Mutating a nanobody against a Massilia XRE family regulator

Target, an XRE family transcriptional regulator from Massilia, or possibly one domain of it: MSTTTTDRKFVTIDVNNPAYNVGELLDTVMAKLAVKNDAALSRELGVSPTIVSNIRNVKVALSAAMMIRIHDVADMSITTIRSFLIAPPK

Starting nanobody: QWQLVESGGGLVQAGGSLRLSCTASGFISSFSLVGWYRQTAGNEREWVAFITKRGIIDYADSVKGRFTISRDNAKNTVYLQMNSLKPEDTAVYYCAAHDRGGIPSSWGQGTPVTVSS

Here is the predicted structure of the unmutated complex.
């Protein structure tokens, strides 16, 4: 049952969905942090550059822990972060 | 190689409204993100709002609920509707486009906004 009598549903993140655009998310975070590349982004997020590369190339899904880190570091709401990764409600 | 032109700035009393426009011309590749920034004398530019190619929007906390960013893709134009303006919103407003990454690849010339008390 949805959260209300409206027909809106939240969906599980599926990296194979065309709406999964983690590259756009990372580029937006880089814009907010004014950093030039994934290496600089990894330093701001406190993770290895390999982790950022694997996320960007969809070798691994963006984890909940990483979403929280982006939220904290880039002051971006979880709702906004998820909007890059799931289809918008219709 | 794109050029961005801002318009719509001016002098307005506190509580008033202005709508800024940012039109790209000569732009042949799509930008991934367009942002509005503002700058007061002697300070670095501060981010105000962005809209992505897919239409994802975010605002700086200082303008949230008062400013609205929107886009008209047919006109290759991004707007910033500024309501309930305060003297602290006084700045030169710039739009900027990002091909990729954090640093904008192109900036407009800026449009001054002055909010008088």
């Amino acid at each position: 049952m949805s959260t209300t009598t409206t027909d809106r549903k939240f969906v599980t993140i599926d990296v194979n969905n065309p709406a999964y655009n983690v590259g756009e998310l990372l580029d937006t975070v880089m814009a907010k942090l004014a950093v030039k590349n994934d290496a600089a982004l990894s330093r701001e997020l406190g993770v290895s550059p390999t982790i950022v590369s694997n996320i960007r190339n969809v070798k691994v899904a963006l984890s909940a822990a990483m979403m929280i880190r982006i939220h904290d570091v880039a002051d971006m709401s979880i709702t906004t972060i998820r909007s890059f990764l799931i289809a918008p409600p219709k | 190689q794109w050029q961005l032109v801002e318009s719509g700035g001016g002098l307005v009393q506190a509580g008033g409204s202005l709508r800024l426009s940012c039109t790209a011309s000569g732009f042949i590749s799509s930008f991934s993100l367009v942002g509005w920034y503002r700058q007061t004398a002697g300070n670095e530019r501060e981010w105000v709002a962005f809209i992505t190619k897919r239409g994802i929007i975010d605002y700086a906390d200082s303008v949230k609920g008062r400013f609205t960013i929107s886009r008209d893709n047919a006109k290759n134009t991004v707007y910033l509707q500024m309501n309930s303006l305060k003297p602290e919103d006084t700045a030169v407003y710039y739009c900027a486009a990002h091909d990729r990454g954090g640093i904008p690849s192109s900036w407009g010339q800026g449009t001054p906004v002055t909010v008088s008390s």

The site on the target comprises a helical stretch from Glu24 to Lys32, the loop from Ala34 to Asn37, and neighbors including Asp38, Thr80 and Phe84. Numbering is sequential along each chain, and residues are the binder's unless marked as the target's. Every structure and every statement about binding comes from prediction, with nothing measured. Each variant is compared with the parent sequence, the best design so far.

1. What does p.Ile56Phe do in CDR2, where isoleucine rests against target Ser83 and Phe84? Computed binding goes down, and isoleucine stays. The variant cannot be placed reliably, so contacts offer no explanation.

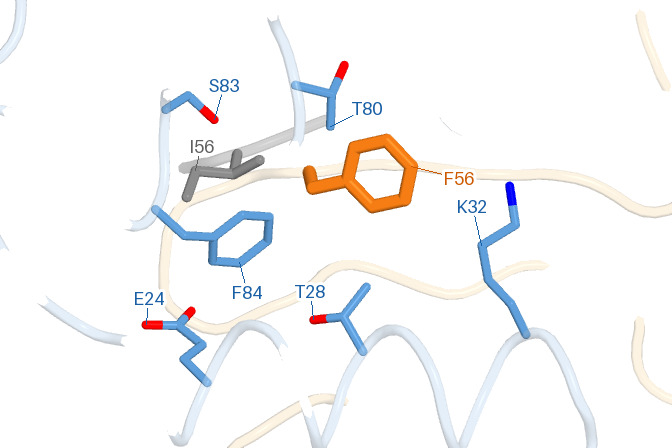
The p.Ile56Phe site, with the old side chain gray, the new one orange, and target residues including Ser83 and Phe84 blue. Here and below, any dashes link polar atoms that lie close in one sampled model; some don't hold up in repeat predictions, and the text doesn't count them.

2. Arg54 in CDR2 hydrogen-bonds to the target backbone at Ala19, Ser83 and Phe84; how does p.Arg54Ser fare? Predicted affinity rises, making this the parent sequence. Serine bonds to target Glu24 through both backbone and side chain. In CDR1, Ser32 gains a hydrogen bond to target Asp27, and Leu33 meets target Asp27 and Ala31. A short polar residue may let both loops settle against the helix.

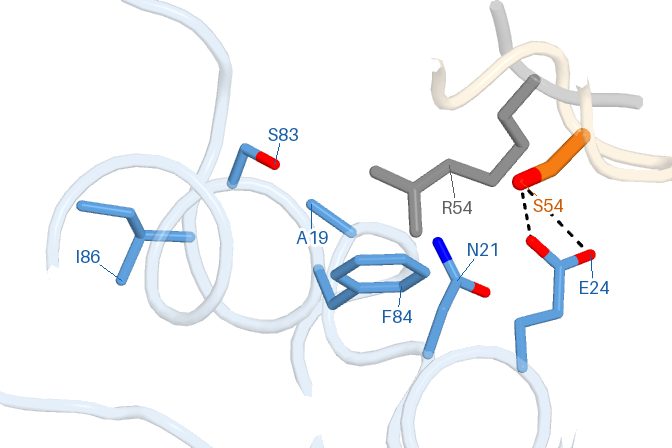
The p.Arg54Ser site with target Ala19, Glu24, Ser83 and Phe84.

3. What follows from p.Gly101Asp in CDR3, where glycine grazes target Asp27, Met30 and Val35? It is predicted to destabilize the complex severely and is dropped. No dependable pose emerges, but aspartate might crowd the helix or repel target Asp27.

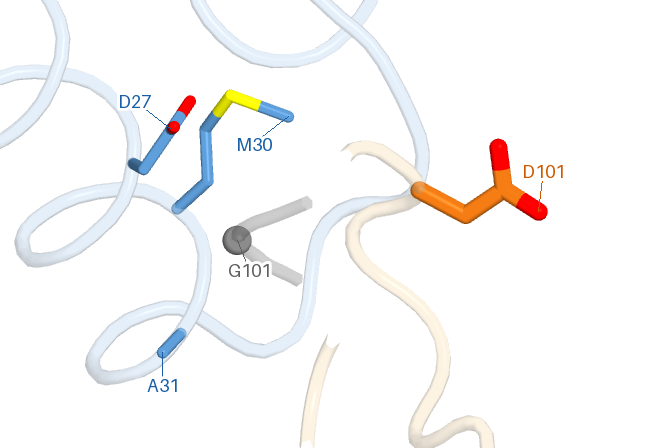
The p.Gly101Asp variant overlaid on the parent's pose, near target Asp27, Met30 and Ala31.

4. Neighboring Gly102 brushes target Met30, Ala31, Ala34 and Val35; what about p.Gly102Trp? Predicted affinity falls sharply, so glycine remains. Without a trustworthy pose, it is unclear whether bulk or lost flexibility is responsible.

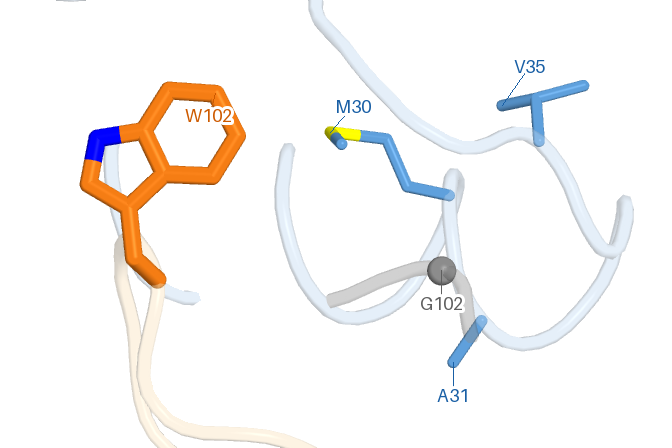
The p.Gly102Trp variant overlaid on the parent's pose, near target Met30, Ala31 and Val35.

5. How does p.Ser54Gln compare, given serine's hydrogen bonds to target Glu24? It is predicted to be damaging and is not kept. Glutamine only skims that glutamate, while Ser32 and Leu33 lose hold of target Asp27. The longer side chain probably cannot reproduce serine's close geometry.

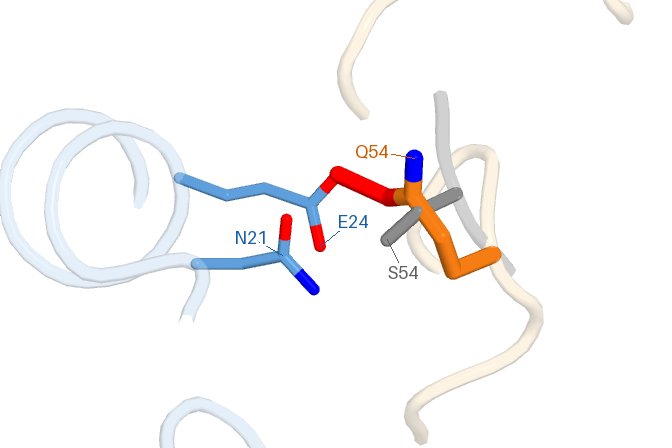
The p.Ser54Gln site with target Asn21 and Glu24.

6. What does p.Gly102Phe make of glycine's light contacts around target Met30 and Val35? Computed binding goes down, and the parent sequence stands. The ring hardly reaches target Lys36, and Phe50 parts from target Ala31, suggesting a disturbance with little new packing in return.

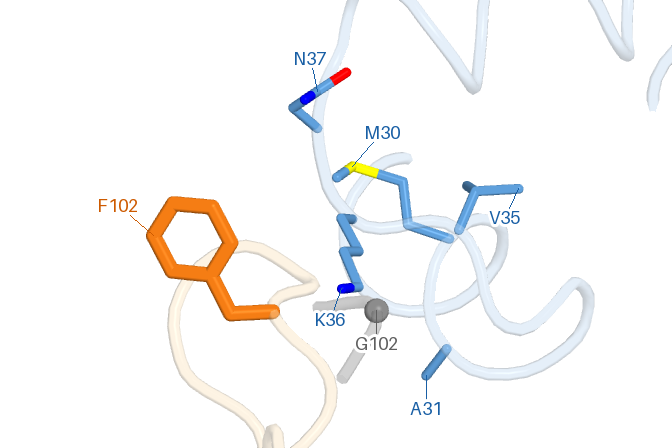
The p.Gly102Phe site with target Met30, Val35, Lys36 and Asn37.

7. And p.Gly102Leu, at the same lightly touching glycine? This mutation is predicted to destabilize the complex and is discarded. Leucine finds no lasting partner, and although Ser32 now leans on target Asp27, Phe50 again loses target Ala31. Hydrophobicity alone seems insufficient here.

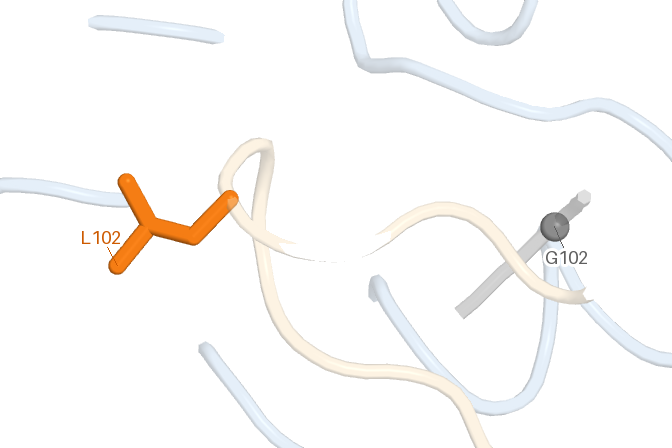
The p.Gly102Leu site, with the old binder overlaid on the new pose and no target residue close enough to draw.

8. Asp58 in CDR2 forms a salt bridge with target Lys32 and touches target Thr80; what does p.Asp58Glu change? It is predicted to be tolerated, with binding about level, so aspartate stays. Glutamate retains the bridge, which suggests that charge matters more than length.

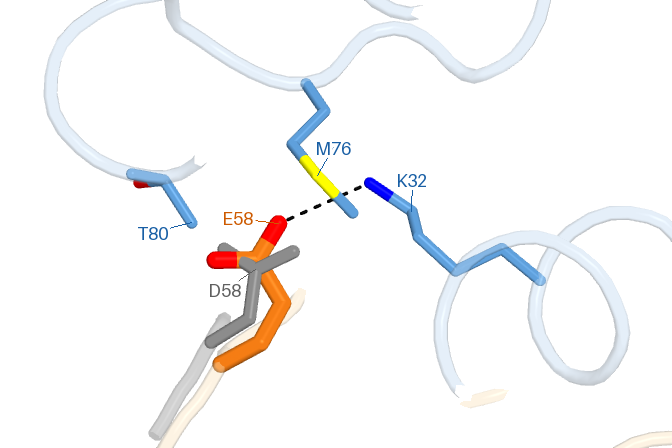
The p.Asp58Glu site with target Lys32, Met76 and Thr80.

9. What comes of p.Phe50Leu, replacing a CDR2 ring that lies against target Thr28, Ala31 and Lys32? Computed binding goes up, and leucine joins the parent sequence. Of those partners it retains only Ala31, and CDR1 also loses contacts. The contacts do not explain this gain.

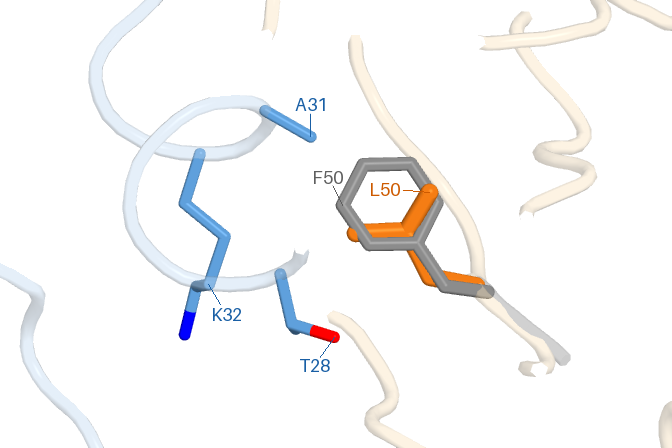
The p.Phe50Leu site with target Thr28, Ala31 and Lys32.

10. How does p.Phe31Ala/p.Ser54Gly/p.Ile57Thr/p.Arg100Ser fare, when Phe31 has no steady partner, Ser54 bonds to target Glu24, and Ile57 and Arg100 graze target Thr80 and Lys36 respectively? Predicted affinity falls, and none is kept. Ala31 and Thr57 make no stable contact, Ser100 brushes target Asp27, and Gly54 lacks serine's hydrogen bonds. That loss is a plausible cause, though the four effects cannot be separated.

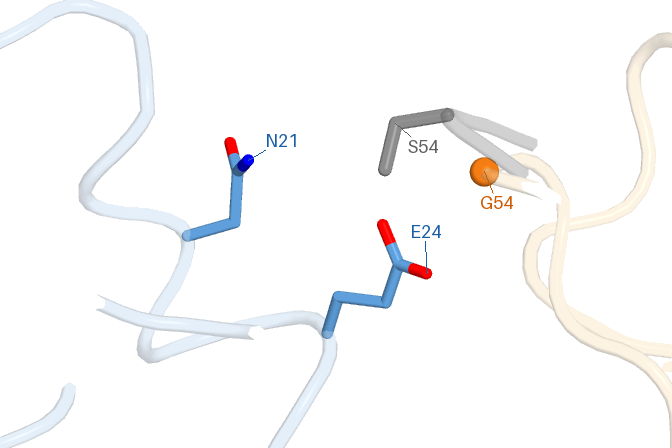
The p.Ser54Gly site with target Asn21 and Glu24.

11. What if p.Ser54Tyr replaces the serine bonded to target Glu24? It is predicted to be very damaging, so serine stays. No reliable pose results; presumably a hydroxyl at the end of a large ring cannot stand in for one near the backbone.

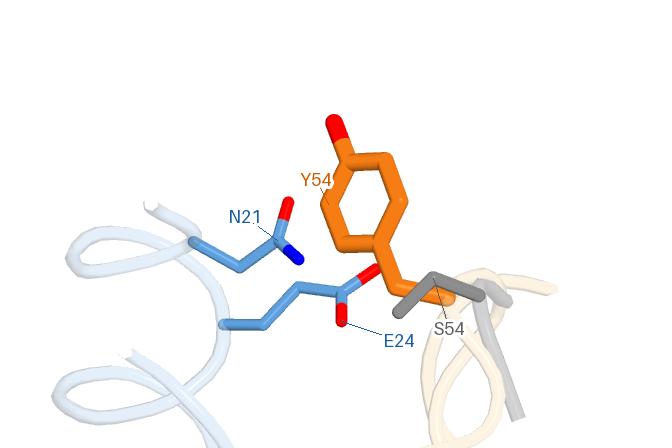
The p.Ser54Tyr variant overlaid on the parent's pose, near target Asn21 and Glu24.

12. Lys53 in CDR2 just reaches target Glu24; what does p.Lys53Arg do? Computed binding goes down, and lysine is retained. Arginine also only grazes the glutamate, forming no salt bridge. Leu50 gains target Thr28 while Leu33 loses target Asp27, an exchange that leaves the cause unclear.

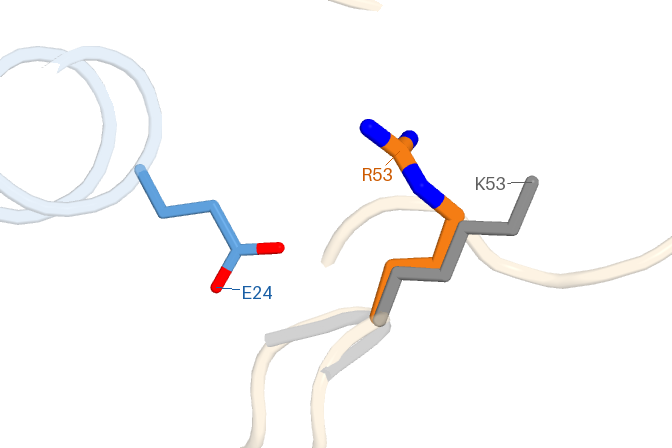
The p.Lys53Arg site with target Glu24.

13. What happens with p.Asp58Asn, where aspartate pairs with target Lys32 and rests on target Thr80? Predicted affinity falls, leaving the parent sequence unchanged. Asparagine is similar in size but neutral, and makes only faint contacts. Since glutamate is tolerated, the missing salt bridge is the likely reason.

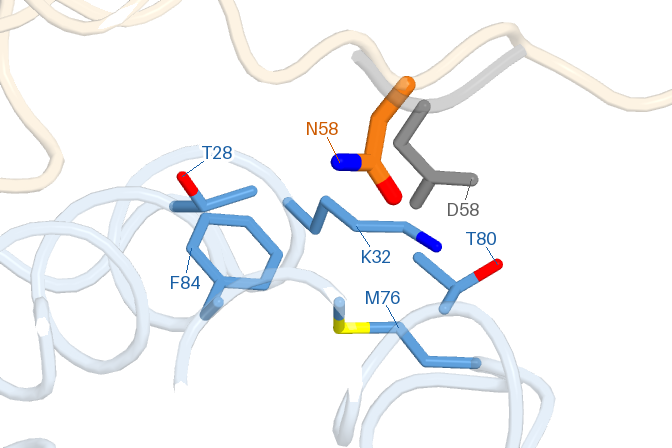
The p.Asp58Asn site with target Lys32, Met76 and Thr80.

14. With Ile56 now lying against target Asn21 and Phe84, how does p.Ile56Phe fare in the current parent sequence? It is predicted to stabilize the complex greatly and is carried forward. The ring contacts target Thr28, Thr80 and Phe84, and Ser32 regains its hydrogen bond to target Asp27. Only Ser54 and Leu50 distinguish this variant from the first, so one or both of these smaller residues probably allow the ring to seat.

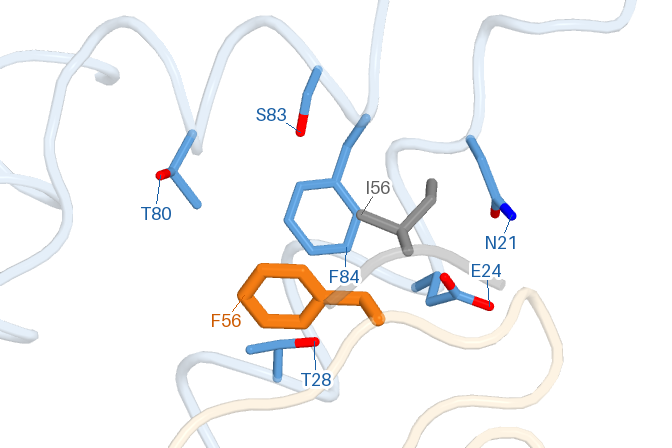
The p.Ile56Phe site with target Asn21, Thr28, Thr80 and Phe84.

15. What does p.Thr52Arg/p.Lys53His/p.Gly102Lys/p.Ile103Leu do, when Thr52 hydrogen-bonds to target Glu24, Lys53 grazes it, Gly102 brushes target Asp27, Met30, Val35 and Lys36, and Ile103 presses against the last two? Computed binding goes down steeply, and the set is dropped. Arg52 gains a salt bridge to target Glu24 and a hydrogen bond to target Thr28, but the other three touch weakly or not at all. Ser32 and Ser54 each lose a hydrogen bond. These losses may outweigh arginine's gains, though no single mutation can be blamed.

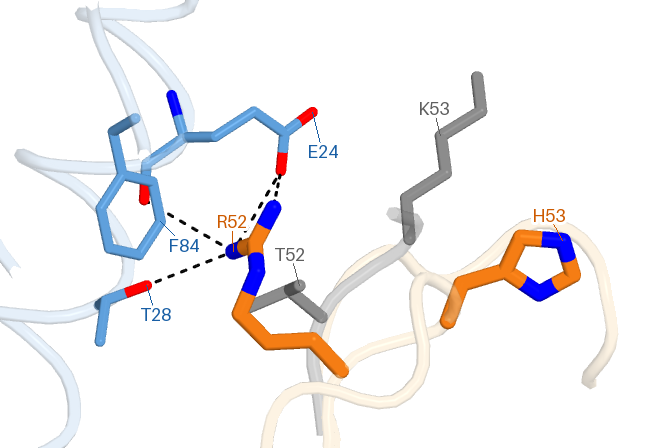
The p.Thr52Arg/p.Lys53His sites with target Glu24, Thr28 and Phe84.

16. How about p.Ile57Leu/p.Arg100Pro/p.Gly102Tyr/p.Pro104Ser, where Ile57 and Pro104 lack steady partners, Arg100 grazes target Asp27, and Gly102 has those same light contacts? The combination is predicted to be advantageous and becomes the parent sequence. Tyr102 lies against target Asn37, and Gly101 gains a backbone-to-backbone hydrogen bond with target Asp38. Pro100 skims target Asp27 and Arg56, while Leu57 and Ser104 remain unengaged. A reshaped CDR3 may accommodate a ring that the earlier loop could not use, but credit belongs to the set.

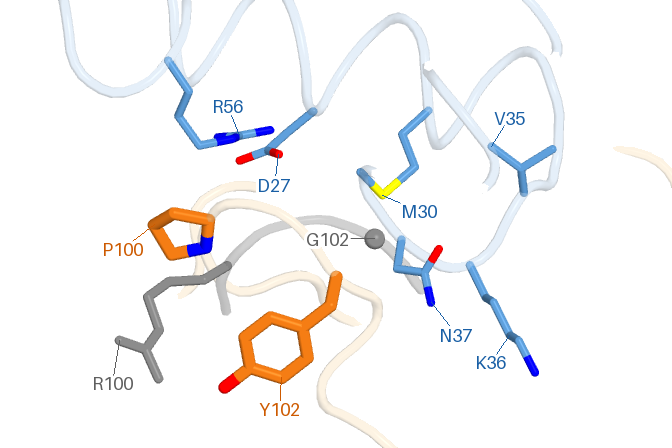
The p.Arg100Pro/p.Gly102Tyr sites with target Asp27, Lys36, Asn37 and Arg56.

17. Ser32 hydrogen-bonds to target Asp27; what is the effect of p.Ser32Tyr? Predicted affinity falls, and serine stays. Tyrosine keeps the bond and adds packing, but framework Tyr37 and Trp47 lose target Ala34 and Ala31 respectively, and Ser54 loses its backbone bond to target Glu24. The larger residue may shift the whole binder.

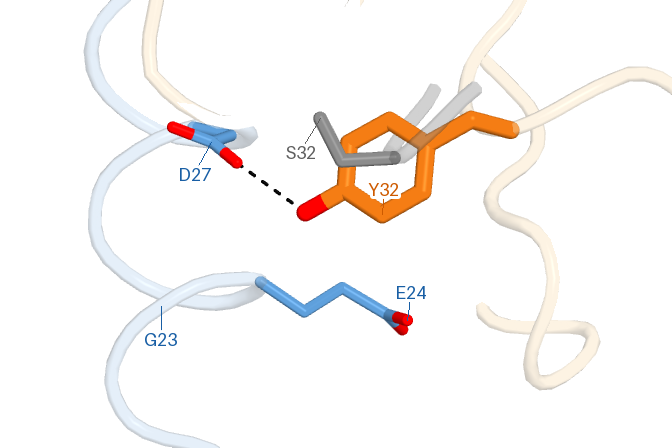
The p.Ser32Tyr site with target Gly23, Glu24 and Asp27.

The best design is variant 16, carrying p.Phe50Leu/p.Arg54Ser/p.Ile56Phe/p.Ile57Leu/p.Arg100Pro/p.Gly102Tyr/p.Pro104Ser. Its computed binding is far above that of the start, and its interface is modelled with confidence.

Final sequence: QWQLVESGGGLVQAGGSLRLSCTASGFISSFSLVGWYRQTAGNEREWVALITKSGFLDYADSVKGRFTISRDNAKNTVYLQMNSLKPEDTAVYYCAAHDPGYISSSWGQGTPVTVSS

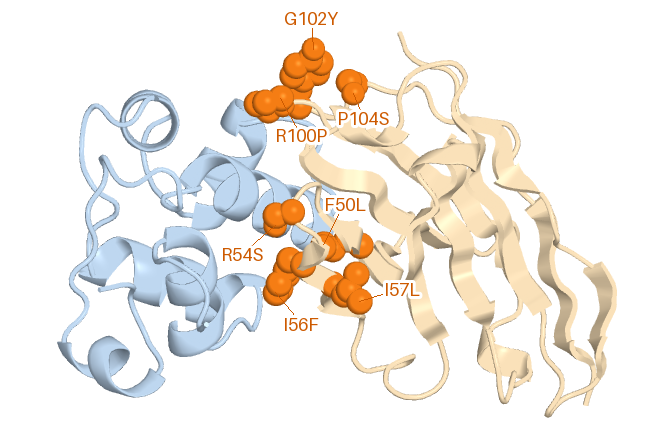
The final complex, with the target pale blue, the binder pale orange, and side chains that differ from the start as orange spheres.

What does this target want from a binder? The predictions favor small hydroxyl-bearing residues facing its acidic side chains: Thr52 and Ser54 at target Glu24, and Ser32 at target Asp27. They favor a negative charge at position 58 for target Lys32, and Phe56 against target Thr28, Thr80 and Phe84 in the company of Leu50 and Ser54. Leu33, Tyr37, Trp47 and His98 surround target Ala31. In CDR3, Gly101 and Ile103 make backbone bonds to target Asp38 and Lys36, with Tyr102 between them on target Asn37.

The predictions disfavor long or bulky residues at binder position 54, tyrosine at 32, arginine at 53, a neutral amide at 58, aspartate at 101, and large hydrophobic residues at 102 in the otherwise unchanged CDR3. They also favor retesting a mutation once its neighbors change, since the same ring at position 56 lowers computed binding in one setting and greatly raises it in another.